The target is a 2OG-Fe(II) oxygenase from an unclassified Bdellovibrio.

Target sequence: MTYQLSNEYSFQCRDSFDPSKYQDSAPWSHFVLDNLFDLKTFSAIQKQLVLTSNNFKISEEDPEQIQYQSLPDLNLAEKFLSQEFKSLLEKISGHSLEIYKKGALQLRRMTPESPEFPPHFDYIDHRTLVMLYYLSPSWNSQKGGELLLHKEQNSHWDSVDTKWVAPLENRLVLFFCDETNWHSVRKVSNWNRFLIFAEWSLISESRNL

Starting minibinder sequence: MLKRILRRLLRIVRKLMKKFPYRDTYPFRRRYYRAKRHYNETGNEDYLKLMIKVLREMIEFMRKNQ

Predicted complex (target, then binder):
Amino acid sequence: MTYQLSNEYSFQCRDSFDPSKYQDSAPWSHFVLDNLFDLKTFSAIQKQLVLTSNNFKISEEDPEQIQYQSLPDLNLAEKFLSQEFKSLLEKISGHSLEIYKKGALQLRRMTPESPEFPPHFDYIDHRTLVMLYYLSPSWNSQKGGELLLHKEQNSHWDSVDTKWVAPLENRLVLFFCDETNWHSVRKVSNWNRFLIFAEWSLISESRNL
Amino acid sequence: MLKRILRRLLRIVRKLMKKFPYRDTYPFRRRYYRAKRHYNETGNEDYLKLMIKVLREMIEFMRKNQ
């Protein structure tokens, strides 16, 4: 039996870091960083989490859409909760951050039996930074599952103002949970969308209760 | 008092939402669930107030578009 060292999950090295390379403001501020891990590291993560995970729960609350579980790899969880990763997110987003709540780090799945996520926003009392880290292999446009960023509540999916973000493997997507940040997720077909989800609170922002 | 208000609003919502498709009520139900989860985890009654606020917005939407 072999155990693995804590540094087995190394983020891809970036000697010169320019956060503006990952930022996009249309239709509203969001961030996309491809190749978070090197290929060998990512392939191991993908094999472990996508090919072997089957302990998903569905939320019993209304609406009942999200299939989820706690991230089953403690070393990987420690990596996403590390000061190194937090510093990366702070550099990209421009905010001081803390993990939104205990246990927020989840492995999530969307399947062909899952409904689409219609246009919505999730803000209730303060902004958070939402993290989506995509794991699923072999995406193409016939699979669906894209994150759609809408300029307005009723923007049509084919509007020139609607941004499509493909769920490409090893892609990190960040955006703020804000009452103006309408988004949706297209239904998947013949494919399962796996991702790691987390949220981060912005330090020094007042709750708007 | 807040839980009594919440129960009354839930009864109204359940009656009205029968006439609306999934897409129309989804944004409200999503925020309601988020507030409810915070209430269940913290016991903070401010999240009950947020749940009530969302249900009132949902009822207003449904009555306007009925």
């Amino acid at each position: 039996m072999t155990y693995q060292l804590s540094n087995e999950y190394s983020f891809q090295c970036r000697d010169s870091f320019d956060p503006s390379k990952y930022q996009d403001s249309a239709p509203w501020s969001h961030f996309v960083l491809d190749n978070l891990f090197d290929l060998k590291t990512f392939s191991a993560i993908q094999k472990q989490l996508v090919l072997t995970s089957n302990n998903f729960k569905i939320s019993e609350e209304d609406p009942e859409q999200i299939q989820y579980q706690s991230l089953p790899d403690l070393n990987l969880a420690e990596k996403f909760l590390s000061q190194e990763f937090k510093s990366l997110l702070e550099k990209i987003s421009g905010h001081s951050l803390e993990i939104y709540k205990k246990g927020a780090l989840q492995l999530r799945r969307m399947t062909p039996e899952s409904p689409e996520f219609p246009p919505h926003f999730d803000y209730i009392d303060h902004r958070t930074l939402v993290m989506l880290y995509y794991l699923s292999p072999s995406w193409n446009s016939q699979k669906g599952g894209e994150l759609l960023l809408h300029k307005e509540q009723n923007s049509h999916w084919d509007s020139v103002d609607t941004k499509w973000v493909a769920p490409l493997e090893n892609r990190l997507v960040l955006f703020f949970c804000d009452e103006t940040n309408w988004h949706s997720v297209r239904k998947v077909s013949n494919w399962n969308r796996f991702l790691i989800f987390a949220e981060w609170s912005l330090i020094s922002e007042s709750r708007n209760l | 008092m807040l839980k009594r208000i919440l129960r009354r609003l839930l009864r109204i919502v359940r009656k009205l939402m029968k006439k609306f498709p999934y897409r129309d009520t989804y944004p409200f139900r999503r925020r309601y669930y988020r507030a409810k989860r915070h209430y269940n985890e913290t016991g903070n009654e401010d999240y009950l107030k947020l749940m009530i606020k969302v249900l009132r917005e949902m009822i207003e939407f449904m009555r306007k578009n009925q």

All structures and binding effects described here were predicted by computation, not measured in a laboratory.

## Step 1: position 26

Our calculations indicated that p.Tyr26Gln strongly disfavored complex formation. In the parent, here the starting design, Tyr26 of the binder's second helix packed against target Pro63, Phe117, Pro118 and His120. The variant could not be placed on the target reliably. Glutamine lacks a broad aromatic face, which probably suited this cluster of rings. The parent was kept.

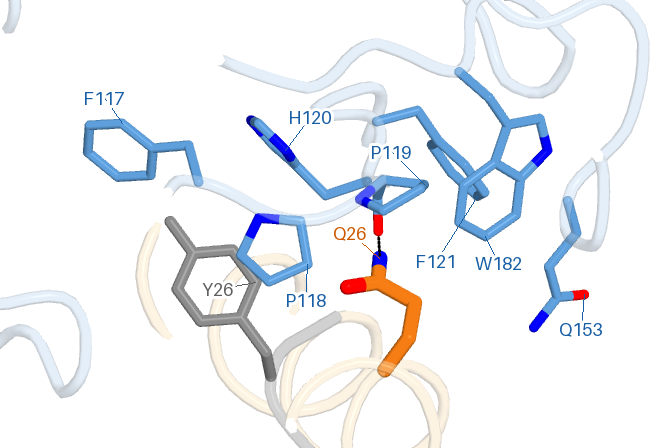
The p.Tyr26Gln change near target Phe117, Pro118 and His120, with the old side chain gray, the new one orange and target residues blue. Here and below, any dashes link polar atoms that lie close in one sampled model; some don't hold up in repeat predictions, and the text doesn't count them.

## Step 2: positions 29 and 41

Bearing p.Arg29Gln/p.Glu41Asp, the binder was predicted to bind less strongly than the parent. Arg29 had rested against target Pro63, which Gln29 only grazed. Asp41 preserved the salt bridge to target Lys101, and binder Tyr26 gained a hydrogen bond to target Glu64. Poorer coverage of the proline was a plausible cause, but the two changes could not be separated. Both were dropped.

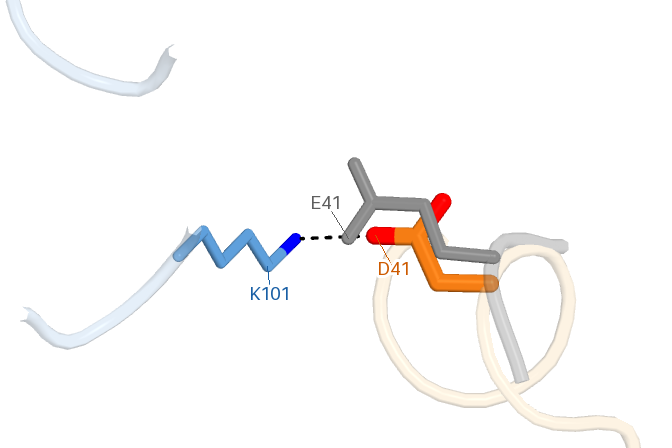
The p.Glu41Asp change beside target Lys101.

## Step 3: position 34

The p.Arg34Val variant was predicted to be far less able to bind, and was discarded. Binder Arg34 had hydrogen-bonded to target Tyr100 and the backbone of Asp122, packed against both and Ile124, and formed a salt bridge with target Glu199. With valine, no dependable complex emerged. A short, branched hydrocarbon presumably could supply neither the reach nor the polar groups for that network.

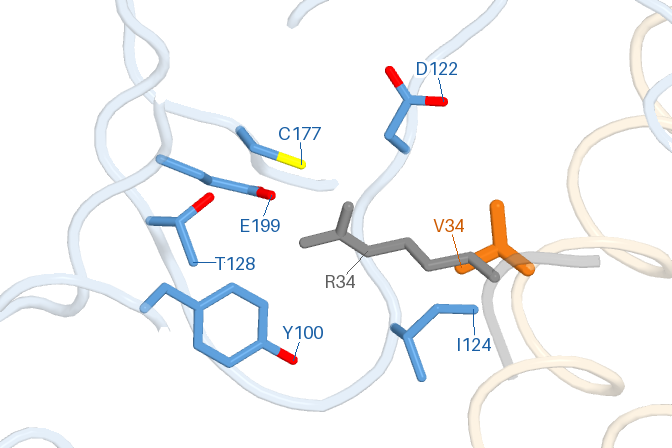
The p.Arg34Val change among target Tyr100, Asp122, Ile124 and Glu199.

## Step 4: positions 27 and 36

Computed affinity following p.Pro27Lys/p.Lys36Ile fell sharply relative to the parent, which was retained. Binder Pro27 had lain against target His120 and Trp182, while Lys36 paired with target Glu61. The variant's placement was uncertain. One change put a charge where a compact ring had met aromatic side chains, and the other removed a charge from an ion pair. Either could have been responsible.

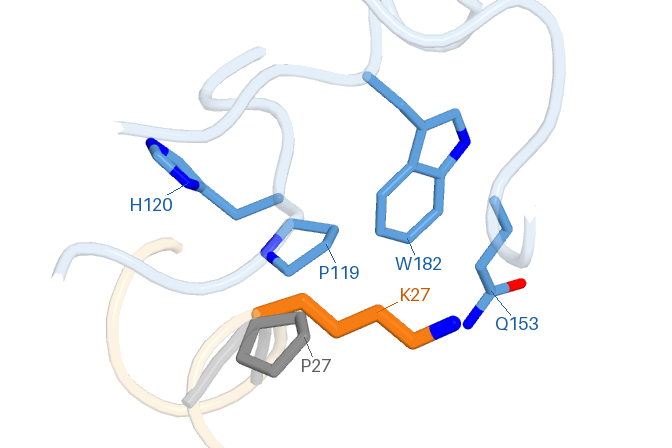
The p.Pro27Lys change near target His120 and Trp182, with the variant laid onto the parent's pose.

## Step 5: position 34

With p.Arg34Gln, predicted binding went down, and arginine stayed. Of the old contacts at this position, Gln34 kept only the packing against target Ile124. Binder Pro27 also lost touch with target His120, although Tyr26 gained a hydrogen bond to target Glu64. Glutamine, longer and more polar than valine, did less harm, but both results suggested that the site favored arginine's length and charge.

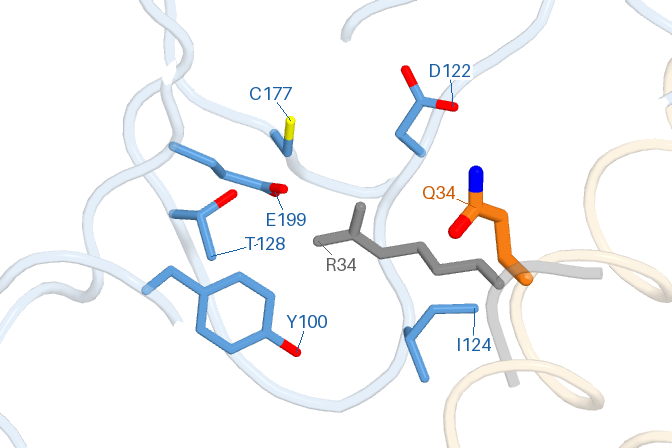
The p.Arg34Gln change among target Tyr100, Asp122, Ile124 and Glu199.

## Step 6: position 29

Our calculations indicated that p.Arg29Met favored complex formation, and this variant became the parent. Like arginine, Met29 packed against target Pro63. Binder Tyr22 now reached that proline too, and Tyr26 hydrogen-bonded to target Glu64, while Arg34 lost its contacts with target Tyr100. A flexible, nonpolar side chain may have suited the proline ring better than a charged or polar one.

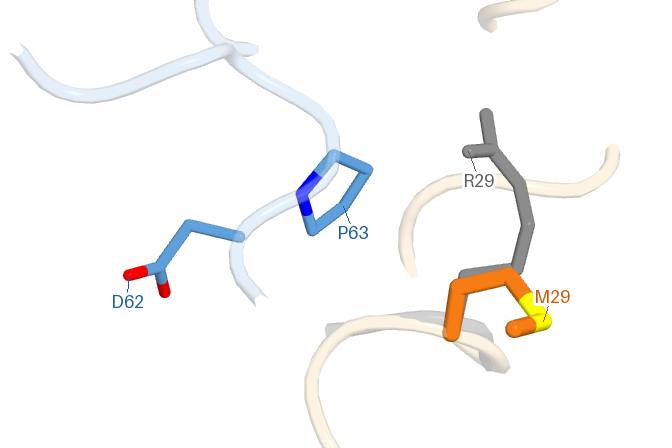
The p.Arg29Met change beside target Asp62 and Pro63.

## Step 7: position 29

Carrying p.Met29His, the binder was predicted to bind much less strongly than its new parent. His29 still touched target Pro63, and binder Arg34 recovered its contacts with target Tyr100. However, binder Tyr22 lost its packing against target Pro63 and Pro115 and its hydrogen bond to the backbone of target Glu116. The stiffer, more polar imidazole may have shifted how the helix sat. Methionine was kept.

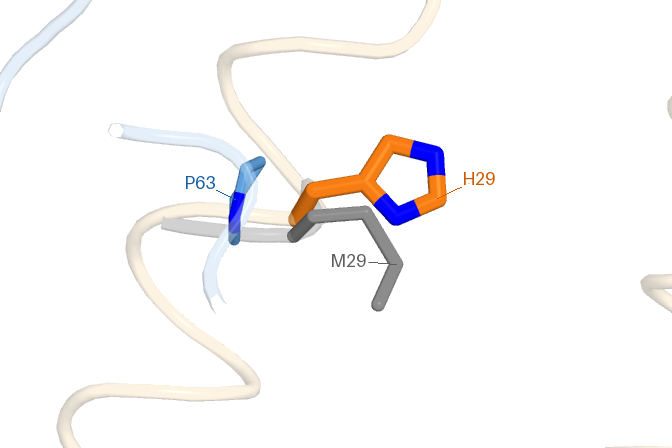
The p.Met29His change beside target Pro63.

## Step 8: position 37

The p.Arg37Lys variant was expected to be less able to bind, and was not carried forward. In the current parent, Arg37 hydrogen-bonded to the backbone of target Glu61 and formed a salt bridge with target Asp62. Lys37 made only glancing contact with that aspartate. Lysine is shorter and offers fewer hydrogen bonds, but this comparison alone did not establish that the lost contacts caused the decline.

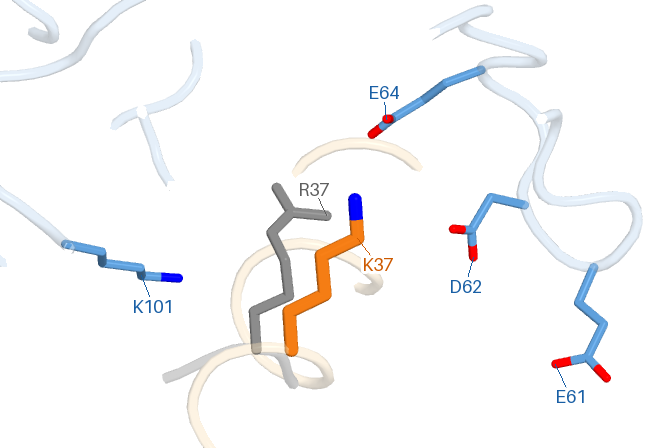
The p.Arg37Lys change near target Glu61 and Asp62.

## Step 9: position 36

Modelled affinity following p.Lys36Arg was roughly maintained. Binder Lys36 had both packed against target Glu61 and formed a salt bridge with it, whereas Arg36 retained just the salt bridge. Either positive side chain apparently served beside this acidic loop. The parent remained in place.

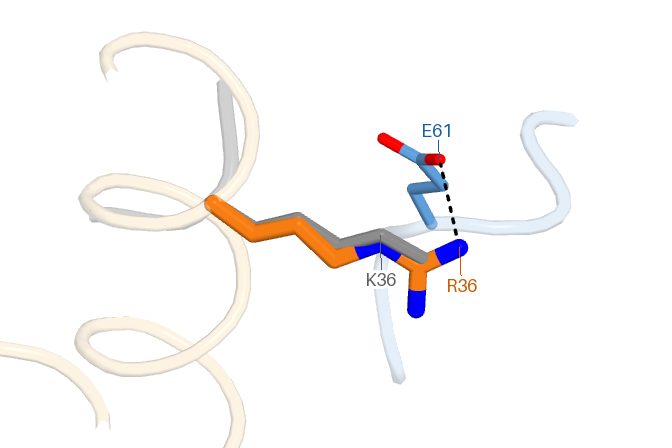
The p.Lys36Arg change beside target Glu61.

## Step 10: positions 26 and 35

With p.Tyr26Asn/p.Ala35Ile, predicted binding dropped steeply, and neither change was kept. Binder Tyr26 had contacted target Pro63, Glu64, Phe117, Pro118 and His120, with a hydrogen bond to the glutamate, while Ala35 only brushed target Ile124. The variant had no trustworthy bound arrangement. As in step 1, a small amide had replaced the aromatic ring, which could explain the result, though the bulkier Ile35 might have contributed.

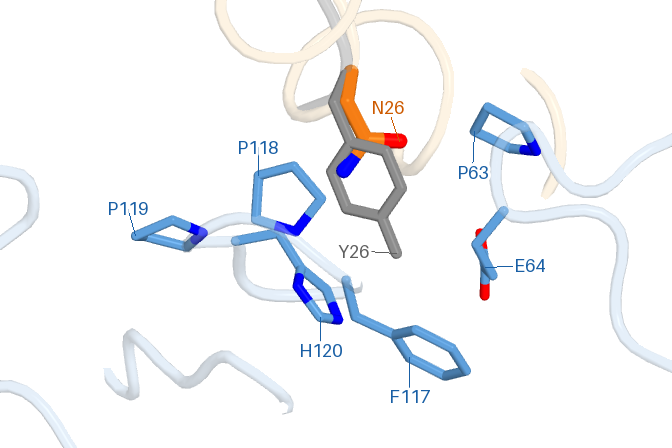
The p.Tyr26Asn change near target Pro63, Glu64, Phe117 and His120, with the variant laid onto the parent's pose.

## Step 11: positions 37 and 38

Our calculations indicated that p.Arg37Ala/p.His38Asn was about neutral toward complex formation, so the parent stood. Ala37 gave up arginine's bonds to target Glu61 and Asp62. Asn38 kept histidine's hydrogen bond to target Tyr100 but not its packing against target Tyr100 and Ile124, while binder Arg34 regained packing on that tyrosine. Arg37 was thus dispensable in this pairing. The contacts did not explain why this variant fared better than the one with Lys37.

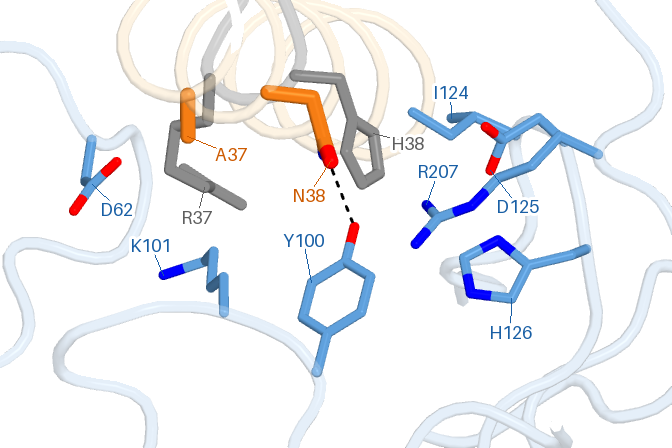
The p.Arg37Ala/p.His38Asn changes near target Asp62, Tyr100 and Ile124.

## Step 12: position 30

Bearing p.Arg30Lys, the binder was predicted to bind more strongly, and it became the parent. Arg30 had formed salt bridges with target Glu64 and Asp122, hydrogen-bonded to target His120, and packed against the latter two. Lys30 instead paired with target Asp62 and Glu64 and packed against target Pro63, Glu64 and His120. Its slimmer tip may have fitted the acidic loop well enough to outweigh losing the aspartate contact and the hydrogen bond.

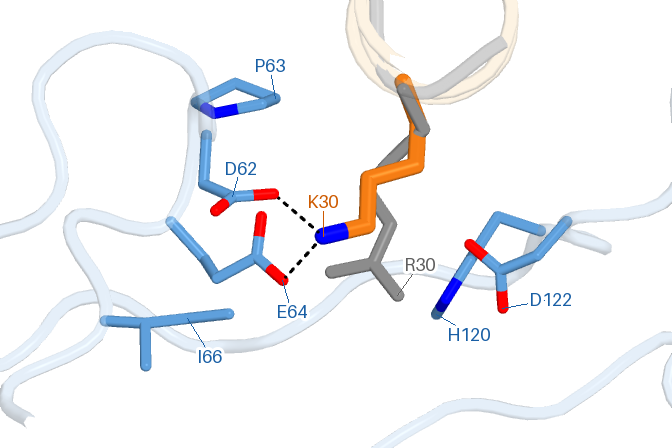
The p.Arg30Lys change among target Asp62, Pro63, Glu64, His120 and Asp122.

## Step 13: position 17

The p.Met17Ala variant was predicted to be about as able to bind as the parent, and was not adopted. Position 17 lay in the binder's first helix, and neither side chain made lasting contact with the target. Trimming it therefore seemed to cost the interface little.

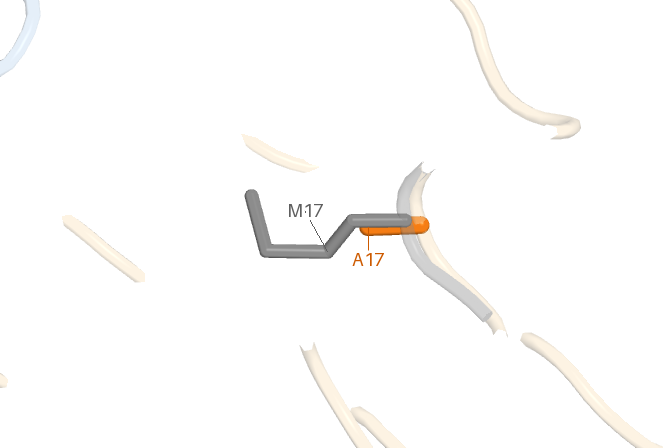
The p.Met17Ala change, with no target residue close enough to be drawn.

## Step 14: positions 36 and 37

Computed affinity following p.Lys36Arg/p.Arg37Tyr decreased greatly, and the parent was retained. Binder Lys36 and Arg37 had engaged target Glu61 and Asp62, but the variant could not be positioned with confidence. Since Arg36 alone had been neutral in an earlier parent, suspicion fell on Tyr37. Alanine had been tolerated there alongside Asn38, so the ring's bulk was a likelier problem than the lost charge alone.

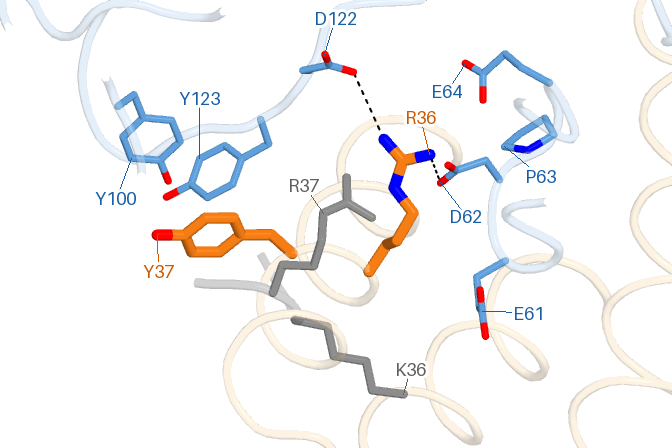
The p.Lys36Arg/p.Arg37Tyr changes near target Glu61, Asp62 and Pro63.

## Step 15: position 23

With p.Arg23Tyr, predicted binding went far down, and the change was rejected. Binder Arg23 had formed a salt bridge with target Glu116 and lain against target Pro118. No reliable complex was obtained with tyrosine. An aromatic ring can pack against proline but cannot complement a negative charge, so the ion pair probably mattered.

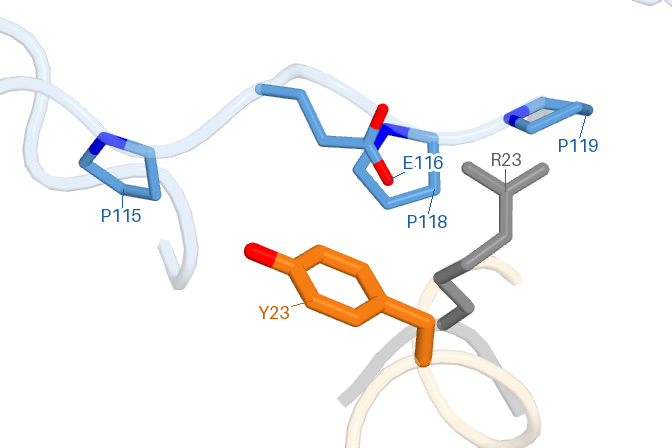
The p.Arg23Tyr change near target Glu116 and Pro118, with the variant laid onto the parent's pose.

## Step 16: positions 40 and 51

Our calculations indicated that p.Asn40Lys/p.Met51Gln favored complex formation, and both changes were kept. Asn40 had made no persistent target contact, whereas Lys40 formed a salt bridge with target Glu61. Position 51, in the third helix, had no stable contact before or after. Binder Tyr33 gained packing against target Pro63, and Tyr22 lost a hydrogen bond to that proline's backbone. The added ion pair was a plausible explanation, but neither change was tested alone.

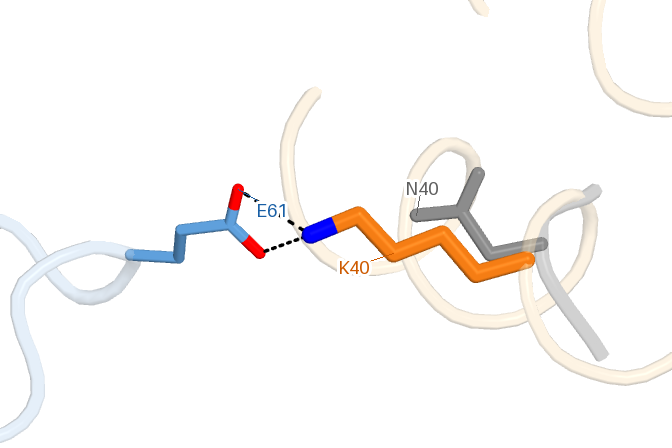
The p.Asn40Lys change beside target Glu61.

## The final design

The best design carried p.Arg29Met/p.Arg30Lys/p.Asn40Lys/p.Met51Gln. It was predicted to bind far better than the starting design, with a confidently modelled interface.

Final sequence: MLKRILRRLLRIVRKLMKKFPYRDTYPFMKRYYRAKRHYKETGNEDYLKLQIKVLREMIEFMRKNQ

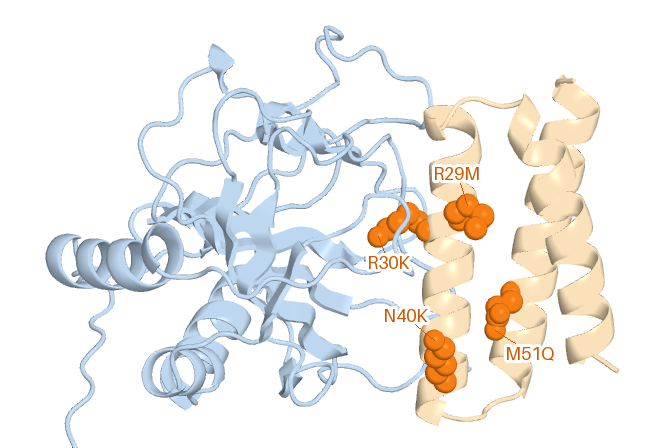
The whole final complex, with the target pale blue, the binder pale orange and the side chains that differ from the start as orange spheres.

## What the target wants from a binder

The binder's second helix carried most of the interface. The predictions favored aromatic Tyr26 against target Pro63, Phe117, Pro118 and His120, and long, positive side chains in Arg23, facing target Glu116, and Arg34, reaching target Asp122 and Glu199. Binder Tyr22, Arg31, Tyr33, Tyr47 and Leu50 added packing but were never varied, and Pro27 was changed only in a pair.

Along the target's acidic loop from Glu61 to Glu64, the predictions favored lysine at binder position 30, accepted lysine or arginine at 36, and supported Lys40 together with Gln51. Flexible, nonpolar methionine fared best at 29, although it was not among the final model's contacts.

The predictions argued against small amides at binder position 26, shorter neutral residues at 34, tyrosine at 23, histidine at 29, and lysine or probably tyrosine at 37. Conserving charge was no guarantee: exchanging arginine for lysine improved predicted binding at 30 and weakened it at 37, so each positive group apparently had to fit its own surroundings.